# Designing a nanobody against dynein light chain

Target, a eukaryotic dynein light chain: MTSVQTQAKDQSNTEYAVVKNADMSEQMQQHAVDCANYAFKEKRILDDIAQILKTEFDTMYDPTWHCIIGRGFGSYVTHQAKNFIFFYWGEVGVLLWKTEA

Starting nanobody: EVQLVESGGGLVQPGGSLRLSCAASGFTFLPSNVIHWVRRAPGKGEELVARIILSNDSTYYADSVKGRFTISADISKNTAYLQMNSLRVEDTAVYYCARSAKPYDESNSLDNLKHWGQGTLVTVSS

Folding the sequences together gives this model.
Amino acid sequence: MTSVQTQAKDQSNTEYAVVKNADMSEQMQQHAVDCANYAFKEKRILDDIAQILKTEFDTMYDPTWHCIIGRGFGSYVTHQAKNFIFFYWGEVGVLLWKTEA
Amino acid sequence: EVQLVESGGGLVQPGGSLRLSCAASGFTFLPSNVIHWVRRAPGKGEELVARIILSNDSTYYADSVKGRFTISADISKNTAYLQMNSLRVEDTAVYYCARSAKPYDESNSLDNLKHWGQGTLVTVSS
């Protein structure tokens, strides 16, 4: 399995996410990581972070996006081409993907 | 519903001031966002007035408003502002706020605007 480290751009620190699996443009991946990094650093609960990510992607890249955040989960989803990412922020997994409405 | 809501418009005399607000509803402003103020005067097309990149407060102003208008934002309040000073009759327009579809958009143009508010009317007359 190949993983890719992606540094967040929204702050001066060097914190980063580890992208494990993506079918998504590099710009969109960076956007997802930046949004997550900001929301995590605002010390929001996981439900809020998921809502922030889903809502941002719905508004920027059209509905319908879904987001699951947590530790130690398995997943299997169907997604639209070029609209899927799974990454870790620390030990927390973030799954973000788009389907038909 | 996800929307941008403008407020603060009204009737003001030349030389006066107004402060417009643009609030995010149903979503949260993020540092990657770029917020624009655009105006449409009677019988004219859309003109970019100002924009701000929320991550670093980088601003742009149209020449017609430079020195008189100030754009700002407070991410914690999900609100952007346009302070309009030394108002002129030619500033009469419906003012819209809009969010760029491109994260960190530095283009200073209307081409990437996706989410528009409903507008607030500013009338400058004696």

The site is mostly helical. One stretch of the target presents H31, D34, C35 and Y38, and another presents I52, E56, T59 and M60. The binder reaches them mainly through its CDR1 and CDR3 loops. Residues are numbered sequentially along each chain, without an antibody numbering scheme.

All structures and binding effects here are computed rather than measured, so they may be mistaken. Each trial mutates the best design so far, called the reference, and is compared with it.

## CDR3 and the helix around target H31

What happens when G26N, A101W and Y104K are made together? Predicted affinity is higher, and this design becomes the reference. Binder A101 only grazes target M60, whereas W101, in a shifted pose, lies against target Q27, Q30, H31 and D34 and hydrogen bonds to D34. Binder K104 gives up the tyrosine's packing and hydrogen bond with that same aspartate, and N26 makes no lasting contact. The broad indole ring plausibly covers the helix well, although this trial alone cannot divide the credit.

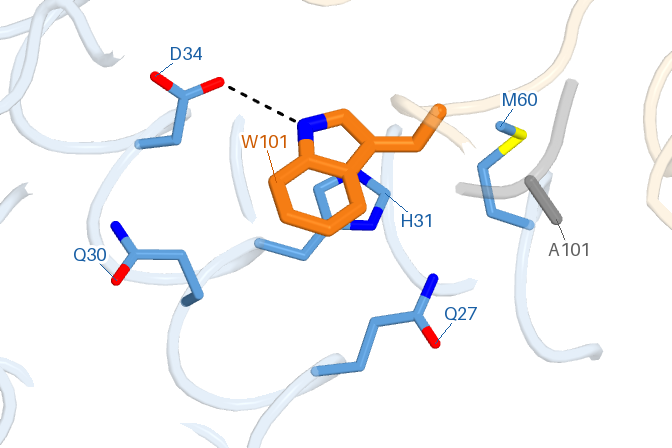
A101W near target Q27, Q30, H31 and D34, with the old binder laid onto the new pose, the old side chain gray, the new one orange and target residues blue. Only one of the repeated predictions is pictured each time, with dashes for its possible hydrogen bonds; some don't hold up in repeat predictions, and the text doesn't count them.

## The surface around target Y38, E56 and M60

How does the binder respond to L30K, P31G and S100T? It is predicted to bind far more weakly, and no reliable pose emerges. In the reference, binder L30 rests on target C35 and Y38, binder P31 also meets Y38, and binder S100 brushes target M60. A charge at a nonpolar contact and a more flexible loop could both be costly.

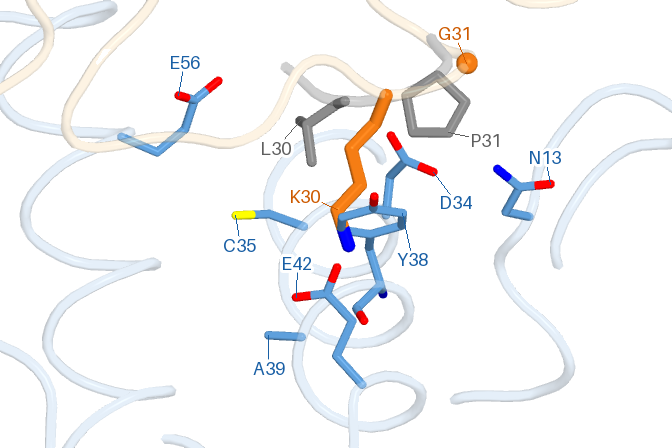
L30K and P31G laid onto the earlier pose, near target C35 and Y38.

What do L30F, N33F and W101S do? Predicted affinity is much lower, and the binder cannot be placed with confidence. Serine is too small to replace the tryptophan along target Q27 to D34, and phenylalanine may fit poorly against target C35 and Y38. Binder N33 has no steady contact to lose in this reference.

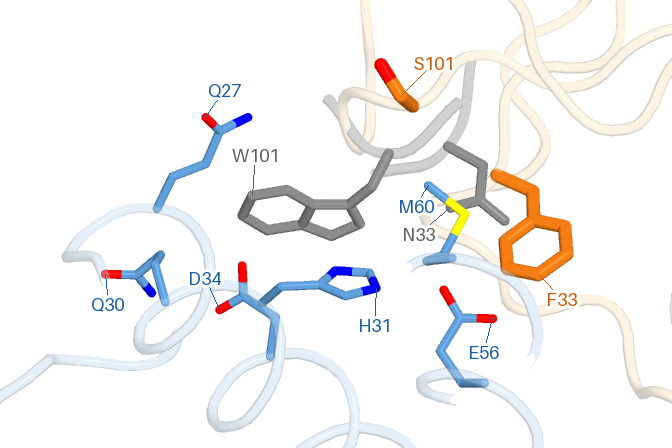
W101S and N33F with target Q27, H31, D34 and E56.

Where do P31E, R99M and K114L lead? They give much lower predicted affinity, with no dependable structure. Binder R99 forms a salt bridge with target E56 in the reference, and both it and binder K114 lean on target M60. Methionine and leucine could offer nonpolar contact, but neither can pair with a charge. P31E also removes the ring that meets target Y38.

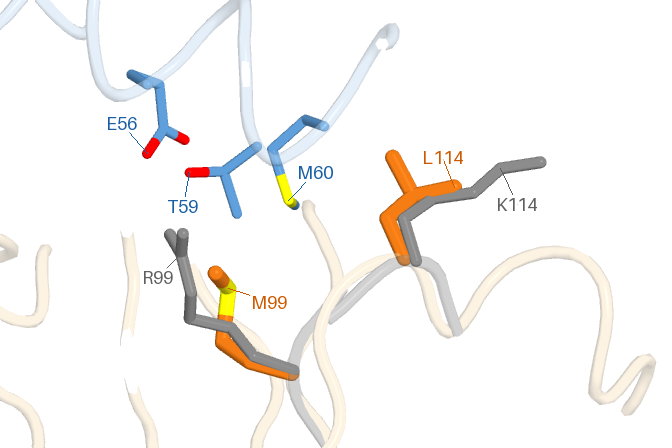
K114L and R99M laid onto the earlier pose, beside target E56, T59 and M60.

What about R99V, K102L and K114V? This variant is predicted to bind much more weakly, and its pose is uncertain. Valine lacks the charge to pair with target E56 and may be too short to reach target M60 from either position. Binder K102 only skims target Q27 in the reference, so it has less contact to lose.

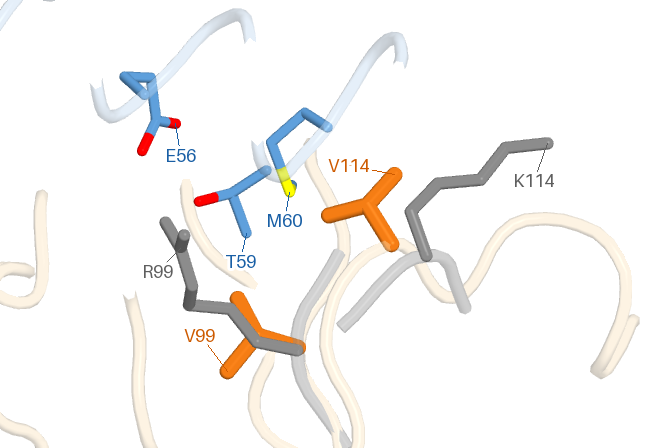
R99V and K114V laid onto the earlier pose, near target E56 and M60.

How do L30F, R99Q and S100L fare? Predicted affinity falls far below that of the reference, leaving no trustworthy pose to inspect. Glutamine can hydrogen bond but cannot reproduce the salt bridge to target E56. Extra bulk at binder positions 30 and 100 may add to the loss.

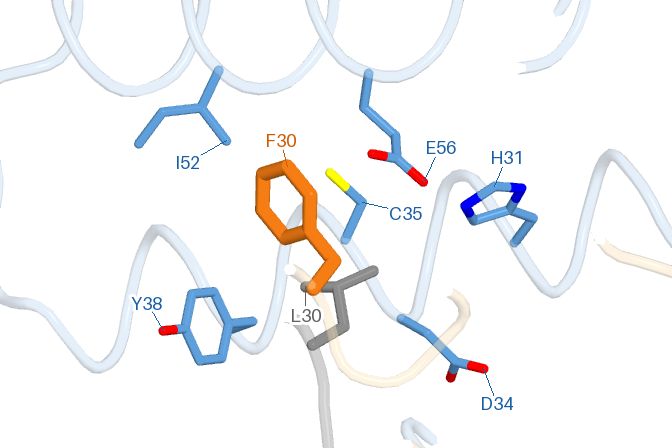
L30F among target C35, Y38, I52 and E56.

What follows from T28Y, S100F and H115L? Binding is predicted to be far weaker, and the new contacts cannot be assigned. In the reference, binder T28 sits against target Y38 and binder H115 against target T59. Aromatic rings in place of small side chains may crowd the interface, but their effect cannot be separated from the loss of the histidine.

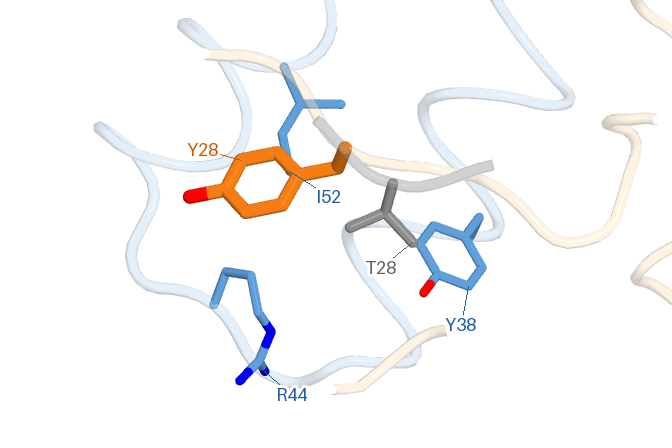
T28Y beside target Y38, R44 and I52.

## Positions 101 and 115 in CDR3

What does W101A do on its own? Predicted affinity is lower. The packing along target Q27, Q30, H31 and D34 disappears, as does the hydrogen bond to D34. The alanine meets target Y61 instead, and binder K114 gains a salt bridge to target D62, but these apparently do not compensate. This reversal isolates the tryptophan and supports its contribution to the reference.

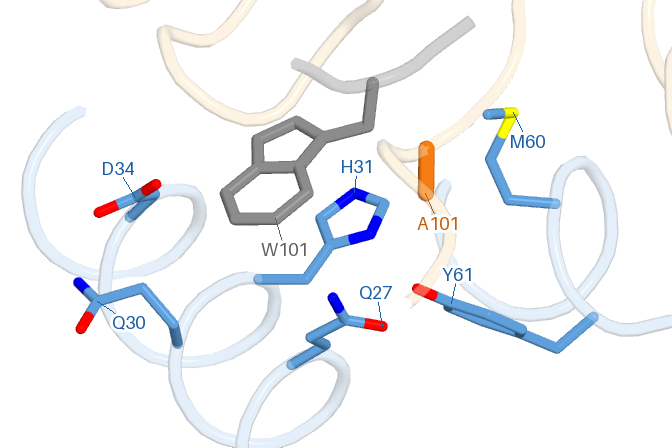
W101A with target Q27, Q30, H31, D34 and Y61.

How does H115F compare with the reference? It is predicted to bind more weakly. Phenylalanine keeps the histidine's contact with target T59, and CDR1 gains packing on target I52, T55 and E56. However, binder S32 and W101 lose their hydrogen bonds to target D34, and W101 stops packing against it. A similar ring may therefore preserve a local contact while changing how the rest of the binder sits.

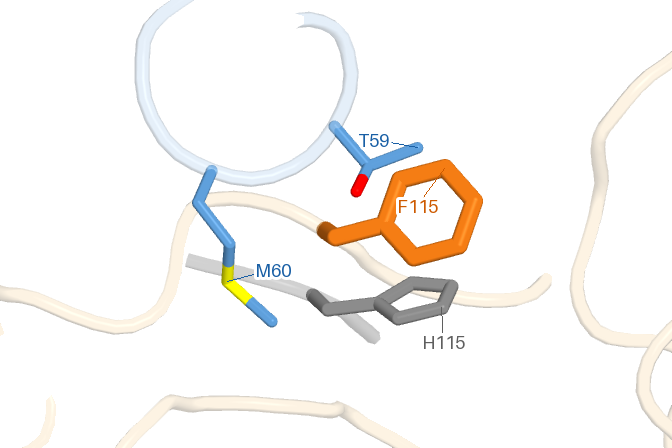
H115F next to target T59 and M60.

## CDR1 and CDR3 along target Q27 to Y38

What comes of L30I? The design is predicted to bind more tightly and becomes the reference, carrying G26N, A101W and Y104K with it. Isoleucine retains the contacts with target C35 and Y38 and also reaches target E56. Hydrogen bonds form from binder N33 to target E56 and from binder R99 to target T59, while those from binder S32 and W101 to target D34 are lost. Isoleucine matches leucine in size but branches nearer the backbone, so the gain probably reflects shape.

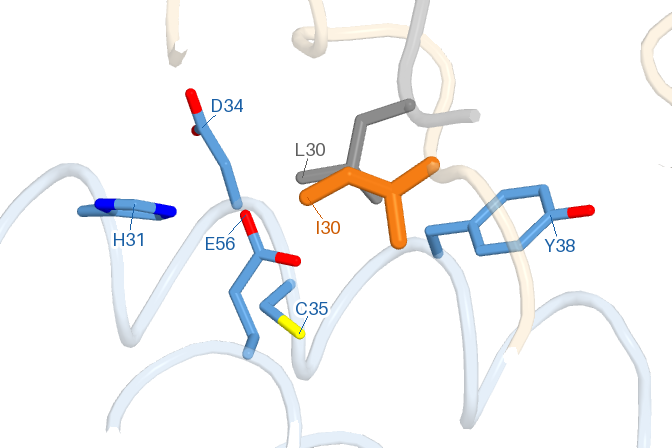
L30I with target C35, Y38 and E56.

What is the effect of W101D? Predicted affinity is much lower. The tryptophan's packing on the helix gives way to a backbone hydrogen bond with target Y61. Binder P103 moves against target Q27 and H31, and binder R99 loses its hydrogen bond to target T59. Aspartate offers little nonpolar surface, and its charge may be unwelcome near target D34.

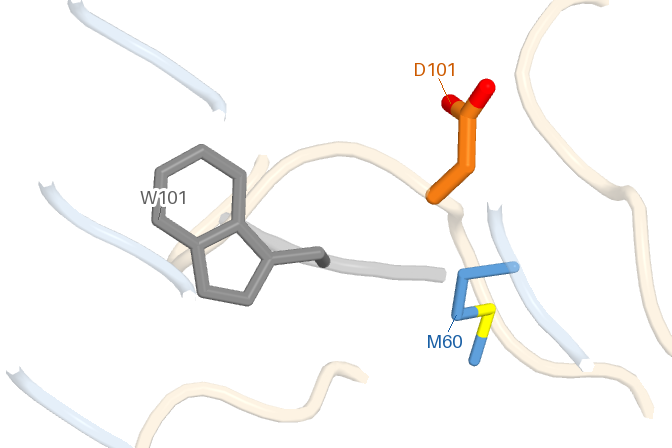
W101D near target M60, with the old binder laid onto the new pose.

How does P31Y affect the design? The variant is predicted to bind more weakly. Tyrosine still rests on target Y38 and adds a backbone hydrogen bond to it. Elsewhere, binder I30 leaves target C35, and binder N33 and R99 lose their hydrogen bonds to target E56 and T59, respectively. Proline may be holding the loop in a shape that serves its neighbors.

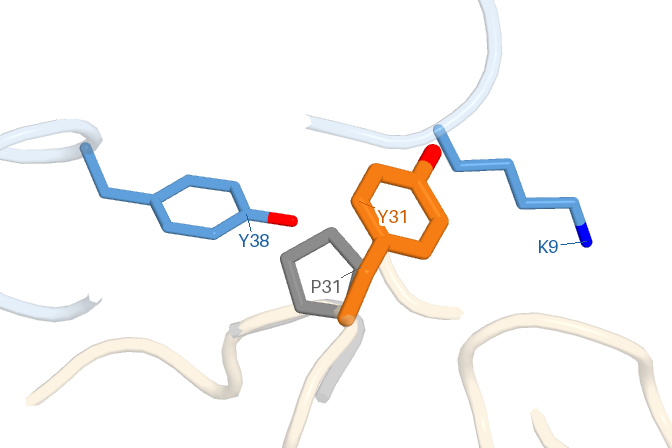
P31Y near target K9 and Y38, with the old binder laid onto the new pose.

What happens with S100V, W101L and K102R? Much weaker binding is predicted, with no convincing placement of the binder. Of the replaced residues, only binder W101 makes substantial contact in the reference. Leucine is nonpolar but lacks the wide, flat face of an indole, which could explain the loss, although the flanking mutations may also reshape CDR3.

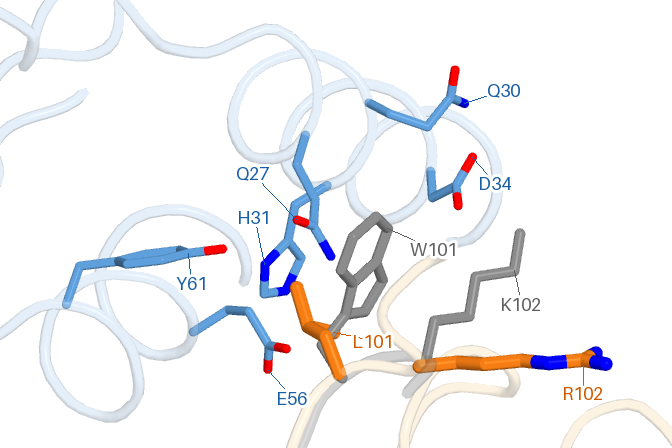
W101L and K102R laid onto the earlier pose, near target Q27, Q30, H31 and D34.

And with N26G, N33S and W101A? Predicted affinity is far lower, and the pose is unresolved. Alanine removes the ring that covers the target helix, a change already unfavorable alone in the previous reference. Serine may also be too short to keep binder N33's hydrogen bond to target E56. Binder N26 has no stable contact that would suggest a role.

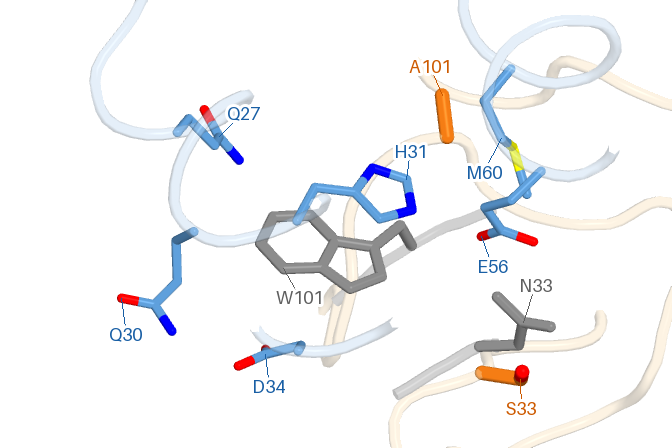
W101A and N33S laid onto the earlier pose, with target H31, D34 and E56.

## The loops facing target Y38 and E56

What does F29P change? It makes predicted affinity much lower. Binder F29 hardly meets target Y38, and proline actually packs against it, but the hydrogen bonds from binder N33 to target E56 and from binder R99 to target T59 vanish. The contacts only partly explain so large a drop. The phenylalanine may support CDR1 from within, or proline may distort its backbone.

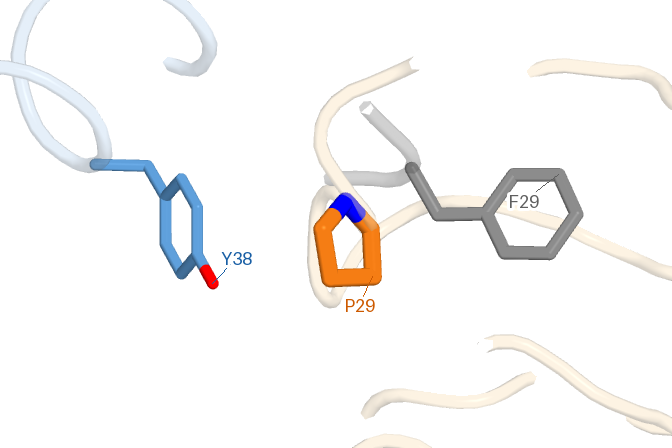
F29P beside target Y38.

How do I30Y, S32R and N33G work out? The design is predicted to bind far more weakly and has no credible pose. Tyrosine may be too large for binder I30's place among target C35, Y38 and E56, and glycine removes the side chain that hydrogen bonds to E56. Arginine might in principle pair with target D34, but any such benefit is not evident in this combination.

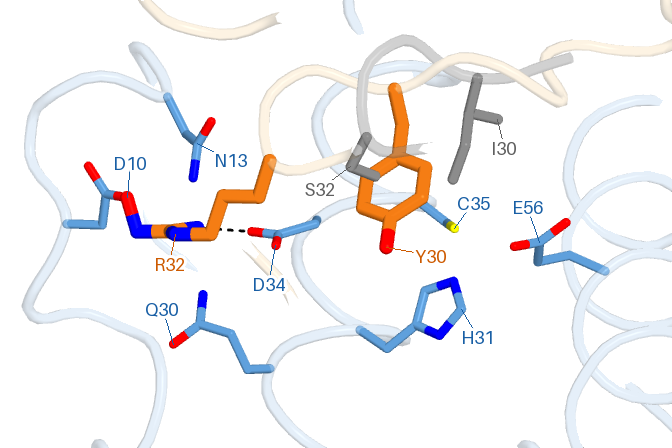
I30Y and S32R among target H31, D34, C35 and E56.

What does I30K do alone? Predicted affinity drops sharply, and the binder has no well-defined position on the target. Here the loss belongs to a single mutation. Although target E56 is close enough to suggest a salt bridge, the result implies that the surface formed by target C35 and Y38 prefers a compact nonpolar group to a long, charged one.

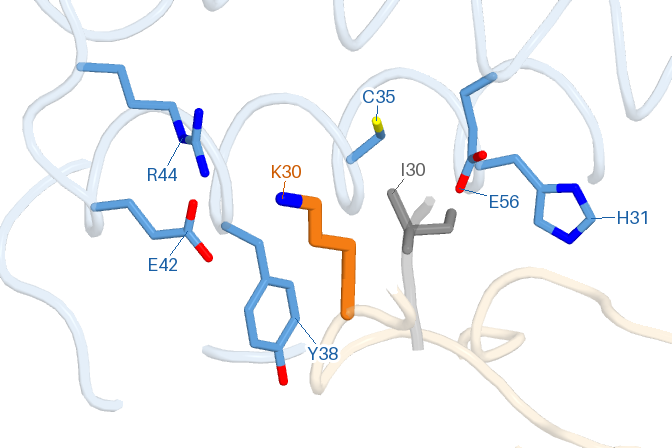
I30K with target C35, Y38, E42 and E56.

Where do I30S, N33F and S58D leave the design? Its predicted affinity is lower. Binder S30 still touches target Y38 but no longer reaches C35 or E56, and binder F33 merely brushes E56 where asparagine makes a hydrogen bond. Binder R99 loses its hydrogen bond to target T59 and its packing on M60. Position 58, in CDR2, has no steady contact before or after, so the CDR1 mutations are the likelier cause.

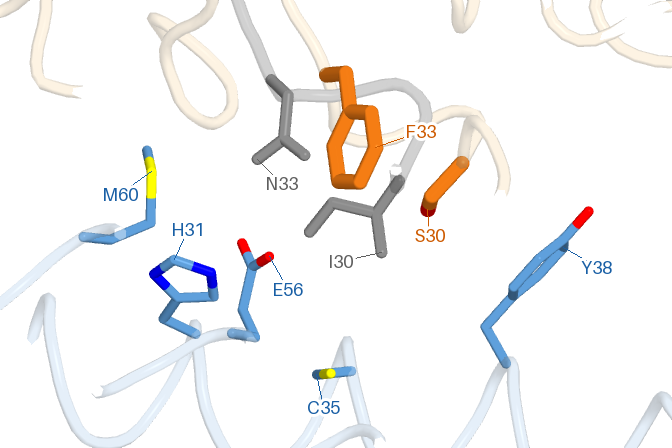
I30S and N33F near target C35, Y38 and E56.

What results from T28A, R99Y and S100Y? Binding is predicted to be much weaker, and no pose can be relied on. In the reference, binder T28 lies against target I52, while binder R99 engages target E56, T59 and M60. Losing the salt bridge to E56 is a plausible cause, shared by every trial that replaces R99, though none replaces it alone.

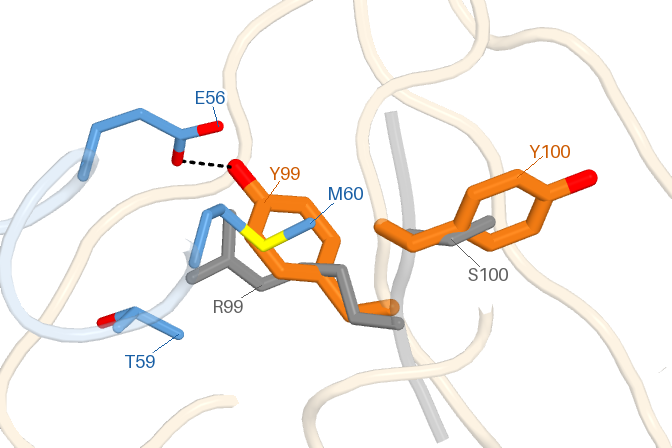
R99Y and S100Y beside target E56, T59 and M60.

## The whole interface

The best design overall carries G26N, L30I, A101W and Y104K. It is predicted to bind more tightly than the starting nanobody, and confidence in its modelled interface is moderate.

Final sequence: EVQLVESGGGLVQPGGSLRLSCAASNFTFIPSNVIHWVRRAPGKGEELVARIILSNDSTYYADSVKGRFTISADISKNTAYLQMNSLRVEDTAVYYCARSWKPKDESNSLDNLKHWGQGTLVTVSS

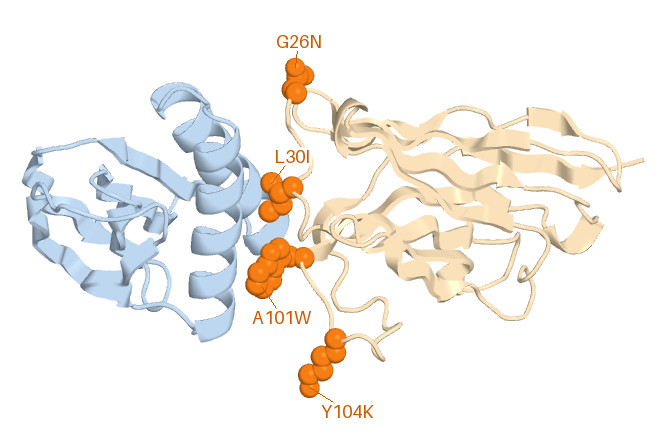
The final complex, with the target pale blue, the binder pale orange and side chains that differ from the start shown as orange spheres.

The predictions favor a binder with a compact, branched, nonpolar residue at position 30, against target C35, Y38 and E56, and a broad aromatic one at position 101, along target Q27, Q30, H31 and D34. Isoleucine and tryptophan are the best of those tried, and single mutations support both. Single mutations also favor keeping binder F29 and P31, probably for loop shape, and H115 against target T59.

Around target E56, the predictions appear to favor a long, positive side chain at binder position 99 and a hydrogen bonding one at 33, as R99 and N33 provide, though this evidence comes from combined mutations. The separate value of binder N26 and K104 remains untested. The changes to avoid are lysine at binder position 30, probably large rings there too, small or acidic residues at 101, and substitutions that keep or add a local contact while disturbing the hydrogen bonds across the rest of the interface.